# Fitting a nanobody loop against the strands of a ferredoxin

A site built largely from β-strands poses a mixed chemical problem. Its backbone groups need well-aligned hydrogen-bond partners, its nonpolar side chains favor burial, and its charges need either water or a polar partner. Here that site belongs to the ferredoxin subunit of a bifunctional 3-phenylpropionate/cinnamic acid dioxygenase from Actinomycetes, and our binder is a nanobody.

The target sequence: MIPVCRLDDLPAGESVRIDTTPPIAVFNADGELYAIDDTCTHQDASLSEGWLEGCLVECPLHAASFDLRTGRPTCLPARRAVRTHRVTVDDGIVHVHVAAEVVAVVASEEEGTAA

The starting nanobody: ELQLVESGGGLVQAGGSLTVSCAASGFALSIFTMGWSRQAPGKERELVAAIYSDGSTDYADTVKGRFTISRDNAKNTLYLQMNSLKPEDTAMYYCAATFISSRRMSDSHMLYWGQGTQVTVSG

Structure prediction before any mutation:
Amino acid sequence: MIPVCRLDDLPAGESVRIDTTPPIAVFNADGELYAIDDTCTHQDASLSEGWLEGCLVECPLHAASFDLRTGRPTCLPARRAVRTHRVTVDDGIVHVHVAAEVVAVVASEEEGTAA
Amino acid sequence: ELQLVESGGGLVQAGGSLTVSCAASGFALSIFTMGWSRQAPGKERELVAAIYSDGSTDYADTVKGRFTISRDNAKNTLYLQMNSLKPEDTAMYYCAATFISSRRMSDSHMLYWGQGTQVTVSG
Repeated sequence: MIPVCRLDDLPAGESVRIDTTPPIAVFNADGELYAIDDTCTHQDASLSEGWLEGCLVECPLHAASFDLRTGRPTCLPARRAVRTHRVTVDDGIVHVHVAAEVVAVVASEEEGTAA
Repeated sequence: ELQLVESGGGLVQAGGSLTVSCAASGFALSIFTMGWSRQAPGKERELVAAIYSDGSTDYADTVKGRFTISRDNAKNTLYLQMNSLKPEDTAMYYCAATFISSRRMSDSHMLYWGQGTQVTVSG
């Protein structure tokens, strides 16, 4: 898991980007924390720089919108979801638990007790 | 543990120049966004310069054109070159690090901090 920032430093309506590979965007949407891959699947734009309204984030190029809860695009032209990542807060620090990348070659590991 | 140790602070005349350094141990600087924050007495700490893992930089408007952030990966050291110093630049200068990379970095994005080095500009 990756420490991001203090919760007090990520107020509602705000987002930050983490320099993971691939990058991850973390949002505070009306008091709820969400994390998704930062790169828009339609065009390579940063979703952390997009427009947040409710649990939807609009790509800054205005080409696509995504539901933070599921990572799914809400309309064309985007057709592919972004990954979602679990977010926790421990001692006032926001942490991101990076979702395993699903690749057929490596997906068969003994991983799989966590949510 | 991640440790950041600043050095190079001191007293300098207005209009002068100074370089402060930050030695890092326990990790390679290149994997982080690094920055310099400063805090004058009675004021909030503010981020004045940042350098991202890809080498791009960002500066607060109050120091842009006068300060240059850089790093030397071989020495695992972060630098701040400060030119055309003004009395209002007097502050404790802190080295900082984070995994966050935002278009507008701020002091609140930083998680790891050094102890600080004092820069005093007289004149």

Every outcome here is computed from a predicted structure, and nothing is measured. Numbering runs sequentially along each chain, without an antibody scheme.

The starting interface comes from the nanobody's CDR3 loop. Its Phe99 and Ser101 pair backbones with target Asp19 and Arg17, while its Ile100 and Leu111 rest on nonpolar side chains. We compare each design with the parent sequence, meaning the best one so far.

## I100M+S102T

Introduced into the binder, I100M+S102T gives a predicted affinity that is compromised. In the parent, Ile100 sits on target Val4, Cys5 and Val16, while Ser102 grazes target Val16 and Arg17. The variant cannot be placed reliably, and we cannot separate the two swaps.

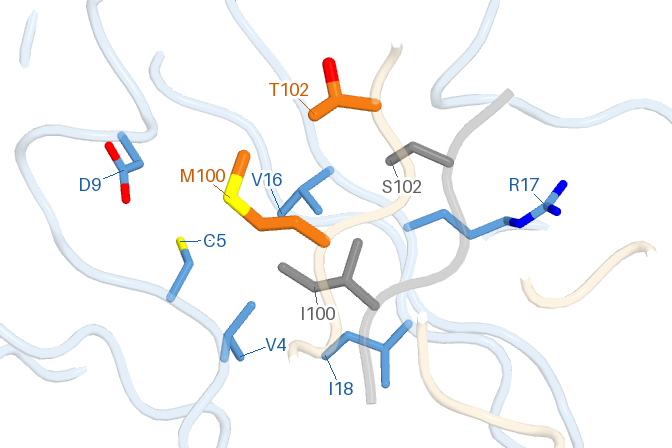
I100M+S102T near target Val4, Cys5, Val16 and Arg17, with old side chains gray, new ones orange and target residues blue. Dashes in these pictures mark polar contacts in a single prediction; the text counts only contacts that most of the models share.

## F99H

Against the target, the F99H form is predicted to perform far worse than the parent sequence. Phe99 leans on target Ile2, and with histidine no dependable complex emerges. In this background, the smaller, more polar ring may provide too little anchoring.

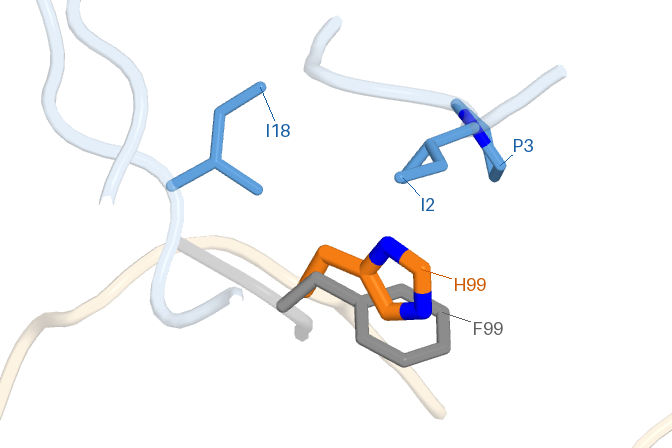
F99H beside target Ile2, Pro3 and Ile18.

## S106K+L111F

With S106K+L111F in place, the modelled binder far outperforms the parent sequence, and both swaps carry forward. Leu111 touches target Pro3 and Cys5, whereas phenylalanine touches Pro3 and Ile93. Binder position 106 has no stable contact before or after, and binder Arg103 leaves target Glu49. The ring may improve nonpolar packing, but neither swap is isolated.

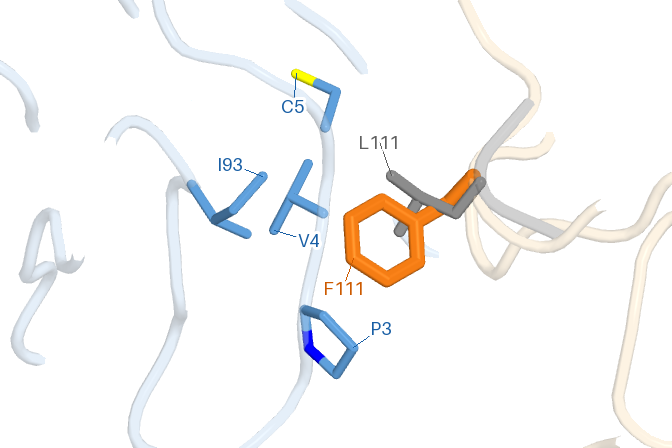
L111F among target Pro3, Cys5 and Ile93.

## F99Y+S101E+F111M

With the parent sequence as the baseline, F99Y+S101E+F111M sharply lowers expected affinity. The parent's Phe99 covers target Ile2 and Pro3, its Phe111 covers Pro3 and Ile93, and its Ser101 lies against Asp19. Glutamate might repel that aspartate, though we have no trustworthy structure to check.

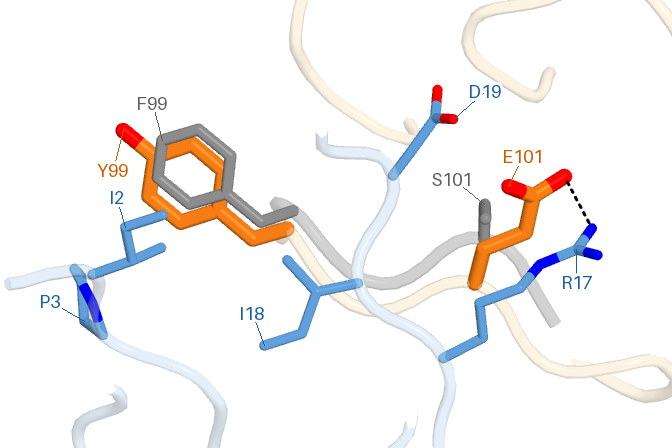
F99Y+S101E near target Ile2, Pro3, Arg17 and Asp19.

## I100S

Now, when it comes to I100S, predicted binding gets much worse. Ile100 nestles against target Val4 and Val16, and the serine variant finds no convincing position. A small hydroxyl side chain is probably a poor substitute for branched hydrocarbon against these valines.

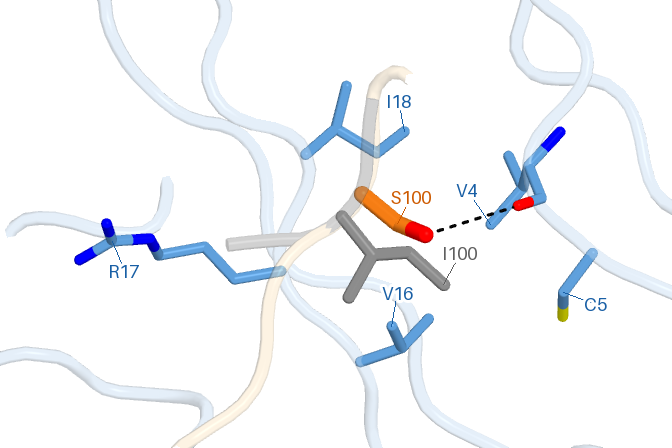
I100S beside target Val4, Cys5 and Val16.

## F99W+S101W

Introduced together, F99W+S101W give a computed affinity that is severely compromised. The parent's Phe99 and Ser101 both hydrogen-bond to the target backbone. Bulky indoles could crowd that pairing, although the variant's placement is too uncertain to tell.

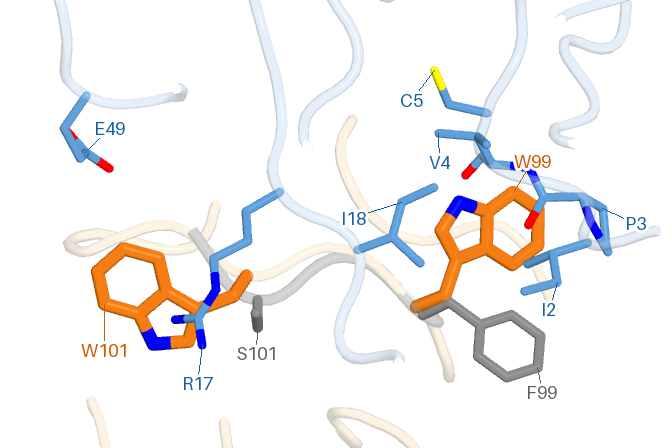
F99W+S101W laid onto the parent's pose, near target Ile2, Pro3, Arg17 and Ile18.

## I100W+S101H+F111M

The I100W+S101H+F111M form is expected to perform far worse than the parent sequence. These swaps alter the residues facing target Val4 and Val16, Arg17 and Asp19, and Pro3 and Ile93, respectively. No reliable arrangement results, and any of them could be responsible.

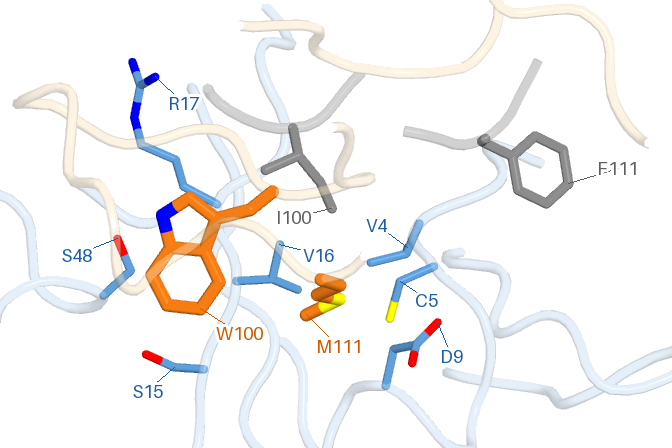
I100W+F111M with target Val4, Cys5, Val16 and Arg17.

## F111M

With F111M alone, the binder badly underperforms the parent sequence in prediction. Phe111 rests on target Pro3 and Ile93, while methionine yields no credible complex. Its flexible chain may fill that spot poorly. This swap could also suffice to explain the two earlier losses that include it.

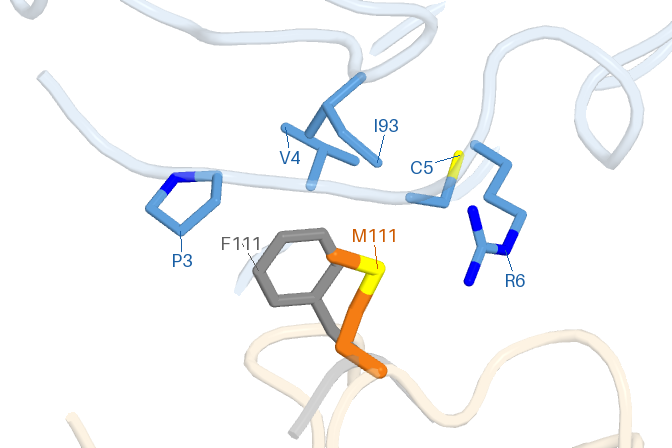
F111M near target Pro3, Cys5 and Ile93.

## F99H on the S106K+L111F background

Taking the parent sequence as the baseline, F99H raises predicted affinity and is kept. Like phenylalanine, His99 touches target Ile2 and Pro3 and pairs backbones with Asp19. Elsewhere, binder Ser102 gains a hydrogen bond to the backbone of target Arg17, and binder Arg103 and Lys106 form salt bridges with target Glu49 and Glu14.

Notice that this same swap fares very badly in the starting sequence. Perhaps S106K+L111F lets the loop settle in a way that suits histidine.

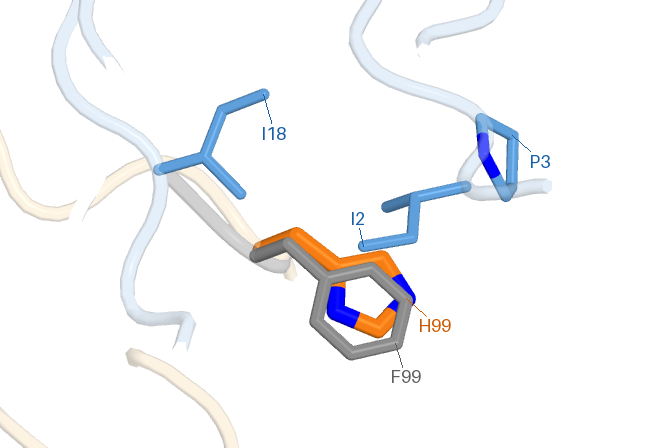
F99H with target Ile2, Pro3 and Ile18.

## I31S+M110F+F111L

When it comes to I31S+M110F+F111L, modelled binding gets better, and this becomes the parent sequence. Leu111 keeps phenylalanine's current contacts with target Pro3, Cys5 and Ile93, and binder Ile100 regains target Cys5. Binder positions 31, in CDR1, and 110 make no lasting contact before or after. They may act indirectly, but we cannot assign credit.

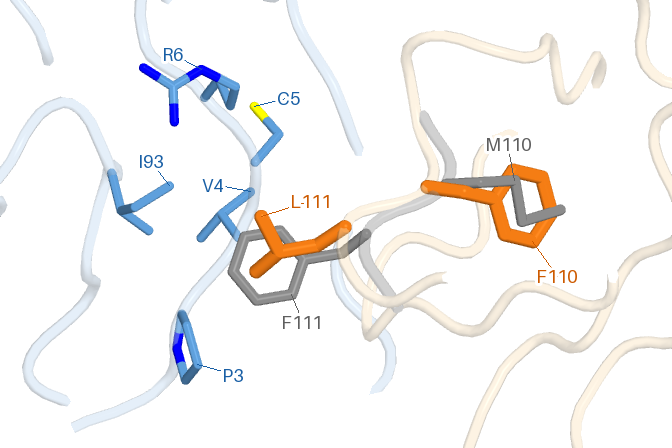
M110F+F111L near target Pro3, Cys5 and Ile93.

## S102R

Introduced into the binder, S102R leaves expected affinity greatly compromised. Serine's hydrogen bond to the backbone of target Arg17 gives way to packing on Val16 and a salt bridge with Glu14. Meanwhile, binder Lys106 loses its own bridge to that glutamate, and binder Ser53 loses its hydrogen bond to target Asp19. Despite added packing by binder Ile100, arginine seems to displace more useful interactions than it supplies.

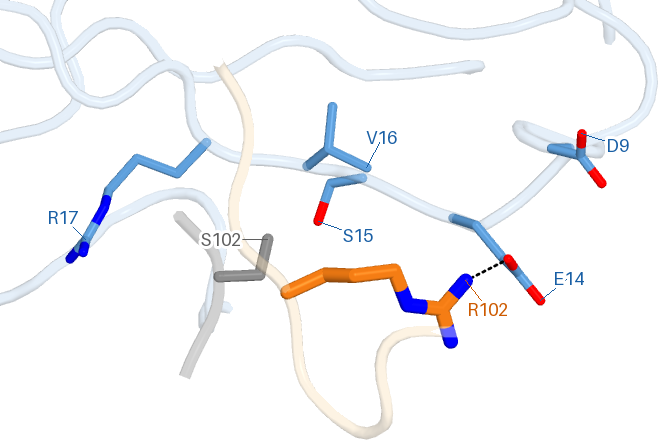
S102R beside target Glu14, Val16 and Arg17.

## S101Q

Against the target, the S101Q form is computed to perform worse than the parent sequence. Glutamine preserves the backbone pairing with target Arg17 and the contact with Asp19, but binder Arg103 loses its salt bridge to target Glu49. The longer side chain may nudge the loop.

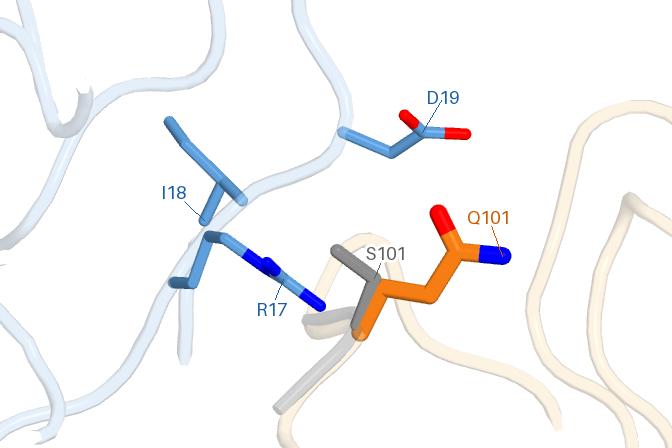
S101Q by target Arg17, Ile18 and Asp19.

## S101A

With S101A in place, the binder roughly matches the parent sequence in predicted affinity, so we keep serine. Alanine still bonds to target Arg17 through its backbone and touches Asp19. That suggests the hydroxyl is dispensable.

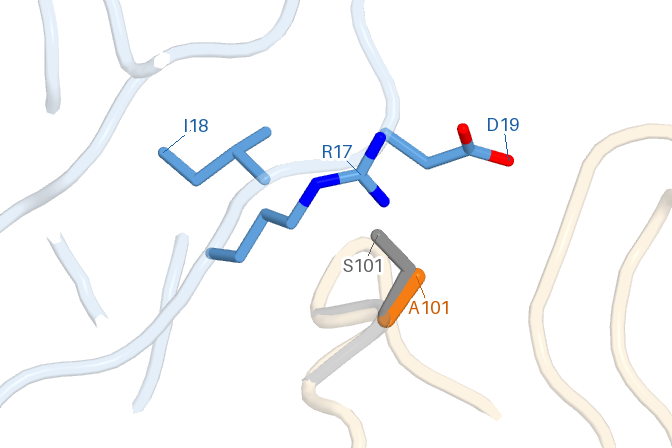
S101A by target Arg17, Ile18 and Asp19.

## I100L+S108K+H109A

Relative to the parent sequence, I100L+S108K+H109A steeply lowers modelled affinity. The parent's Ile100 covers target Val4, Cys5 and Val16, its Ser108 meets Asp9, and its His109 also touches Val16. Disturbed packing around that valine is plausible, but the variant has no dependable structure.

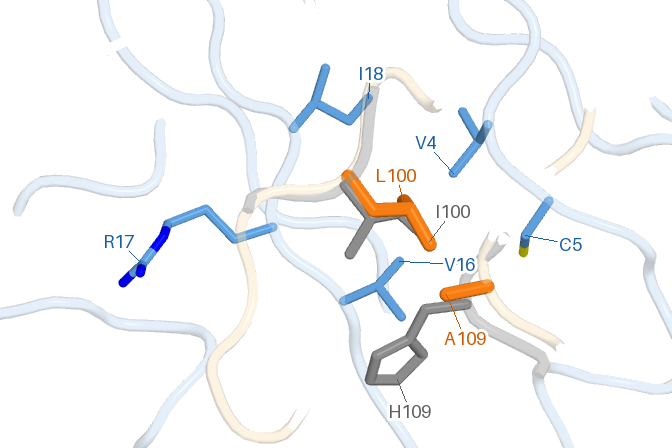
I100L+H109A near target Val4, Cys5 and Val16.

## S101G+Y112T

Now, with S101G+Y112T, predicted binding gets far worse. Gly101 keeps its backbone bonds to target Arg17 but stops touching Asp19, and Thr112 lacks tyrosine's glancing contact with target Pro3. Binder Ser108 gains a hydrogen bond to target Asp9, while binder Lys106 loses target Glu14. Glycine may loosen the loop, or the tyrosine may have been supporting it.

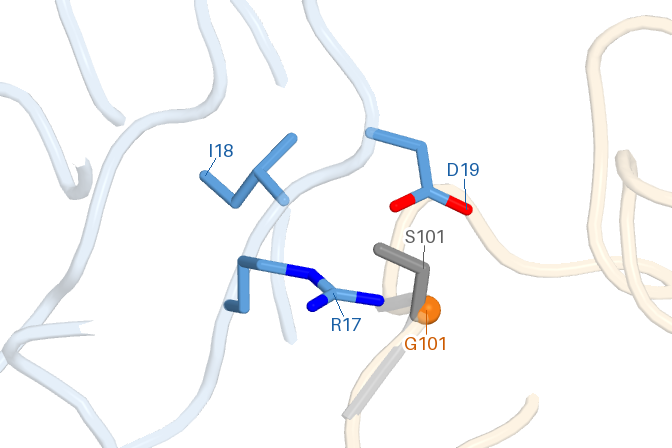
S101G by target Arg17, Ile18 and Asp19.

## S101E+S102E

Introduced into the binder, S101E+S102E gives a computed affinity that is reduced. Both positions still bond to the backbone of target Arg17, and Glu102 adds contact with target Val16. However, Glu101 brings negative charge close to target Asp19, which trades its hydrogen bond with binder Ser53 for one with binder His99. Repulsion is a likely contributor.

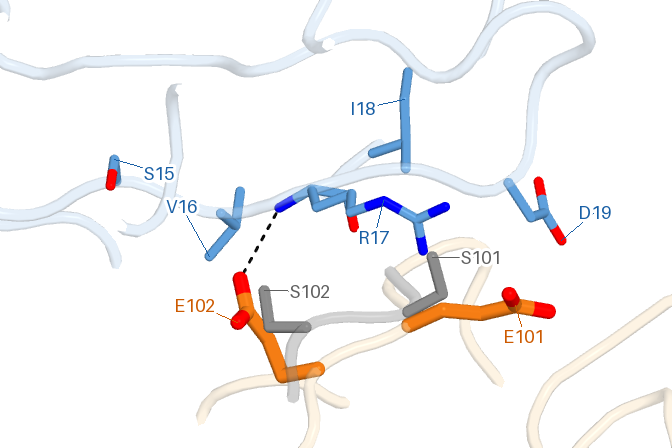
S101E+S102E near target Val16, Arg17 and Asp19.

## S53H+T98D+I100Q

The S53H+T98D+I100Q form is predicted to perform far worse than the parent sequence. In the parent, Ser53 of CDR2 bonds to target Asp19, Thr98 brushes target Val4, and Ile100 covers the nonpolar patch. The variant cannot be positioned with confidence, possibly because polar groups now face that patch.

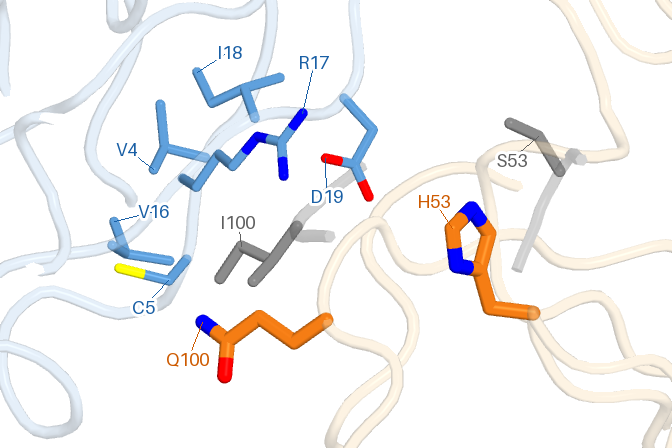
S53H+I100Q with target Val4, Cys5, Val16 and Asp19.

## What the predictions favor

The best design overall carries I31S+F99H+S106K+M110F, with position 111 back at leucine. Its modelled interface is confident, and its predicted binding is far better than the start's.

Its sequence: ELQLVESGGGLVQAGGSLTVSCAASGFALSSFTMGWSRQAPGKERELVAAIYSDGSTDYADTVKGRFTISRDNAKNTLYLQMNSLKPEDTAMYYCAATHISSRRMKDSHFLYWGQGTQVTVSG

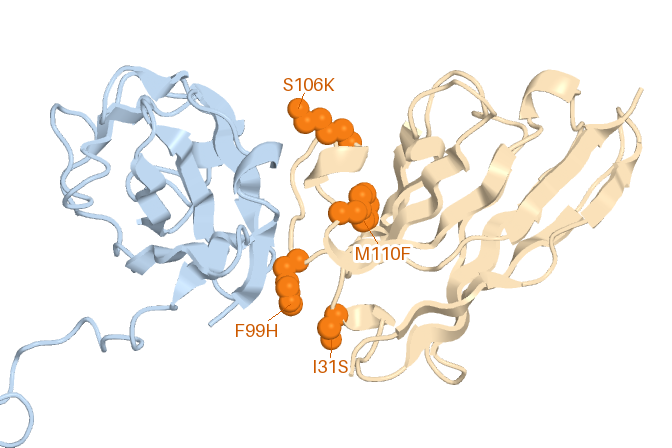
The whole final complex, target pale blue and binder pale orange, with side chains that differ from the start as orange spheres.

The predictions favor a CDR3 that pairs its backbone with target Arg17 and Asp19 and covers the nonpolar surface alongside. That means isoleucine at binder position 100, on target Val4, Cys5 and Val16, and leucine or phenylalanine at 111, on target Pro3 and Ile93. Binder position 99 takes phenylalanine or histidine against target Ile2 and Pro3, depending on the rest of the loop.

Around that core, the favored binder has serine or alanine at 101 and serine at 102. Its Ser53 reaches target Asp19, and its Arg103 and Lys106 meet target Glu49 and Glu14. The predictions argue against serine at binder position 100, methionine at 111, glutamine at 101 and arginine at 102, and, less certainly, against placing an acid beside target Asp19.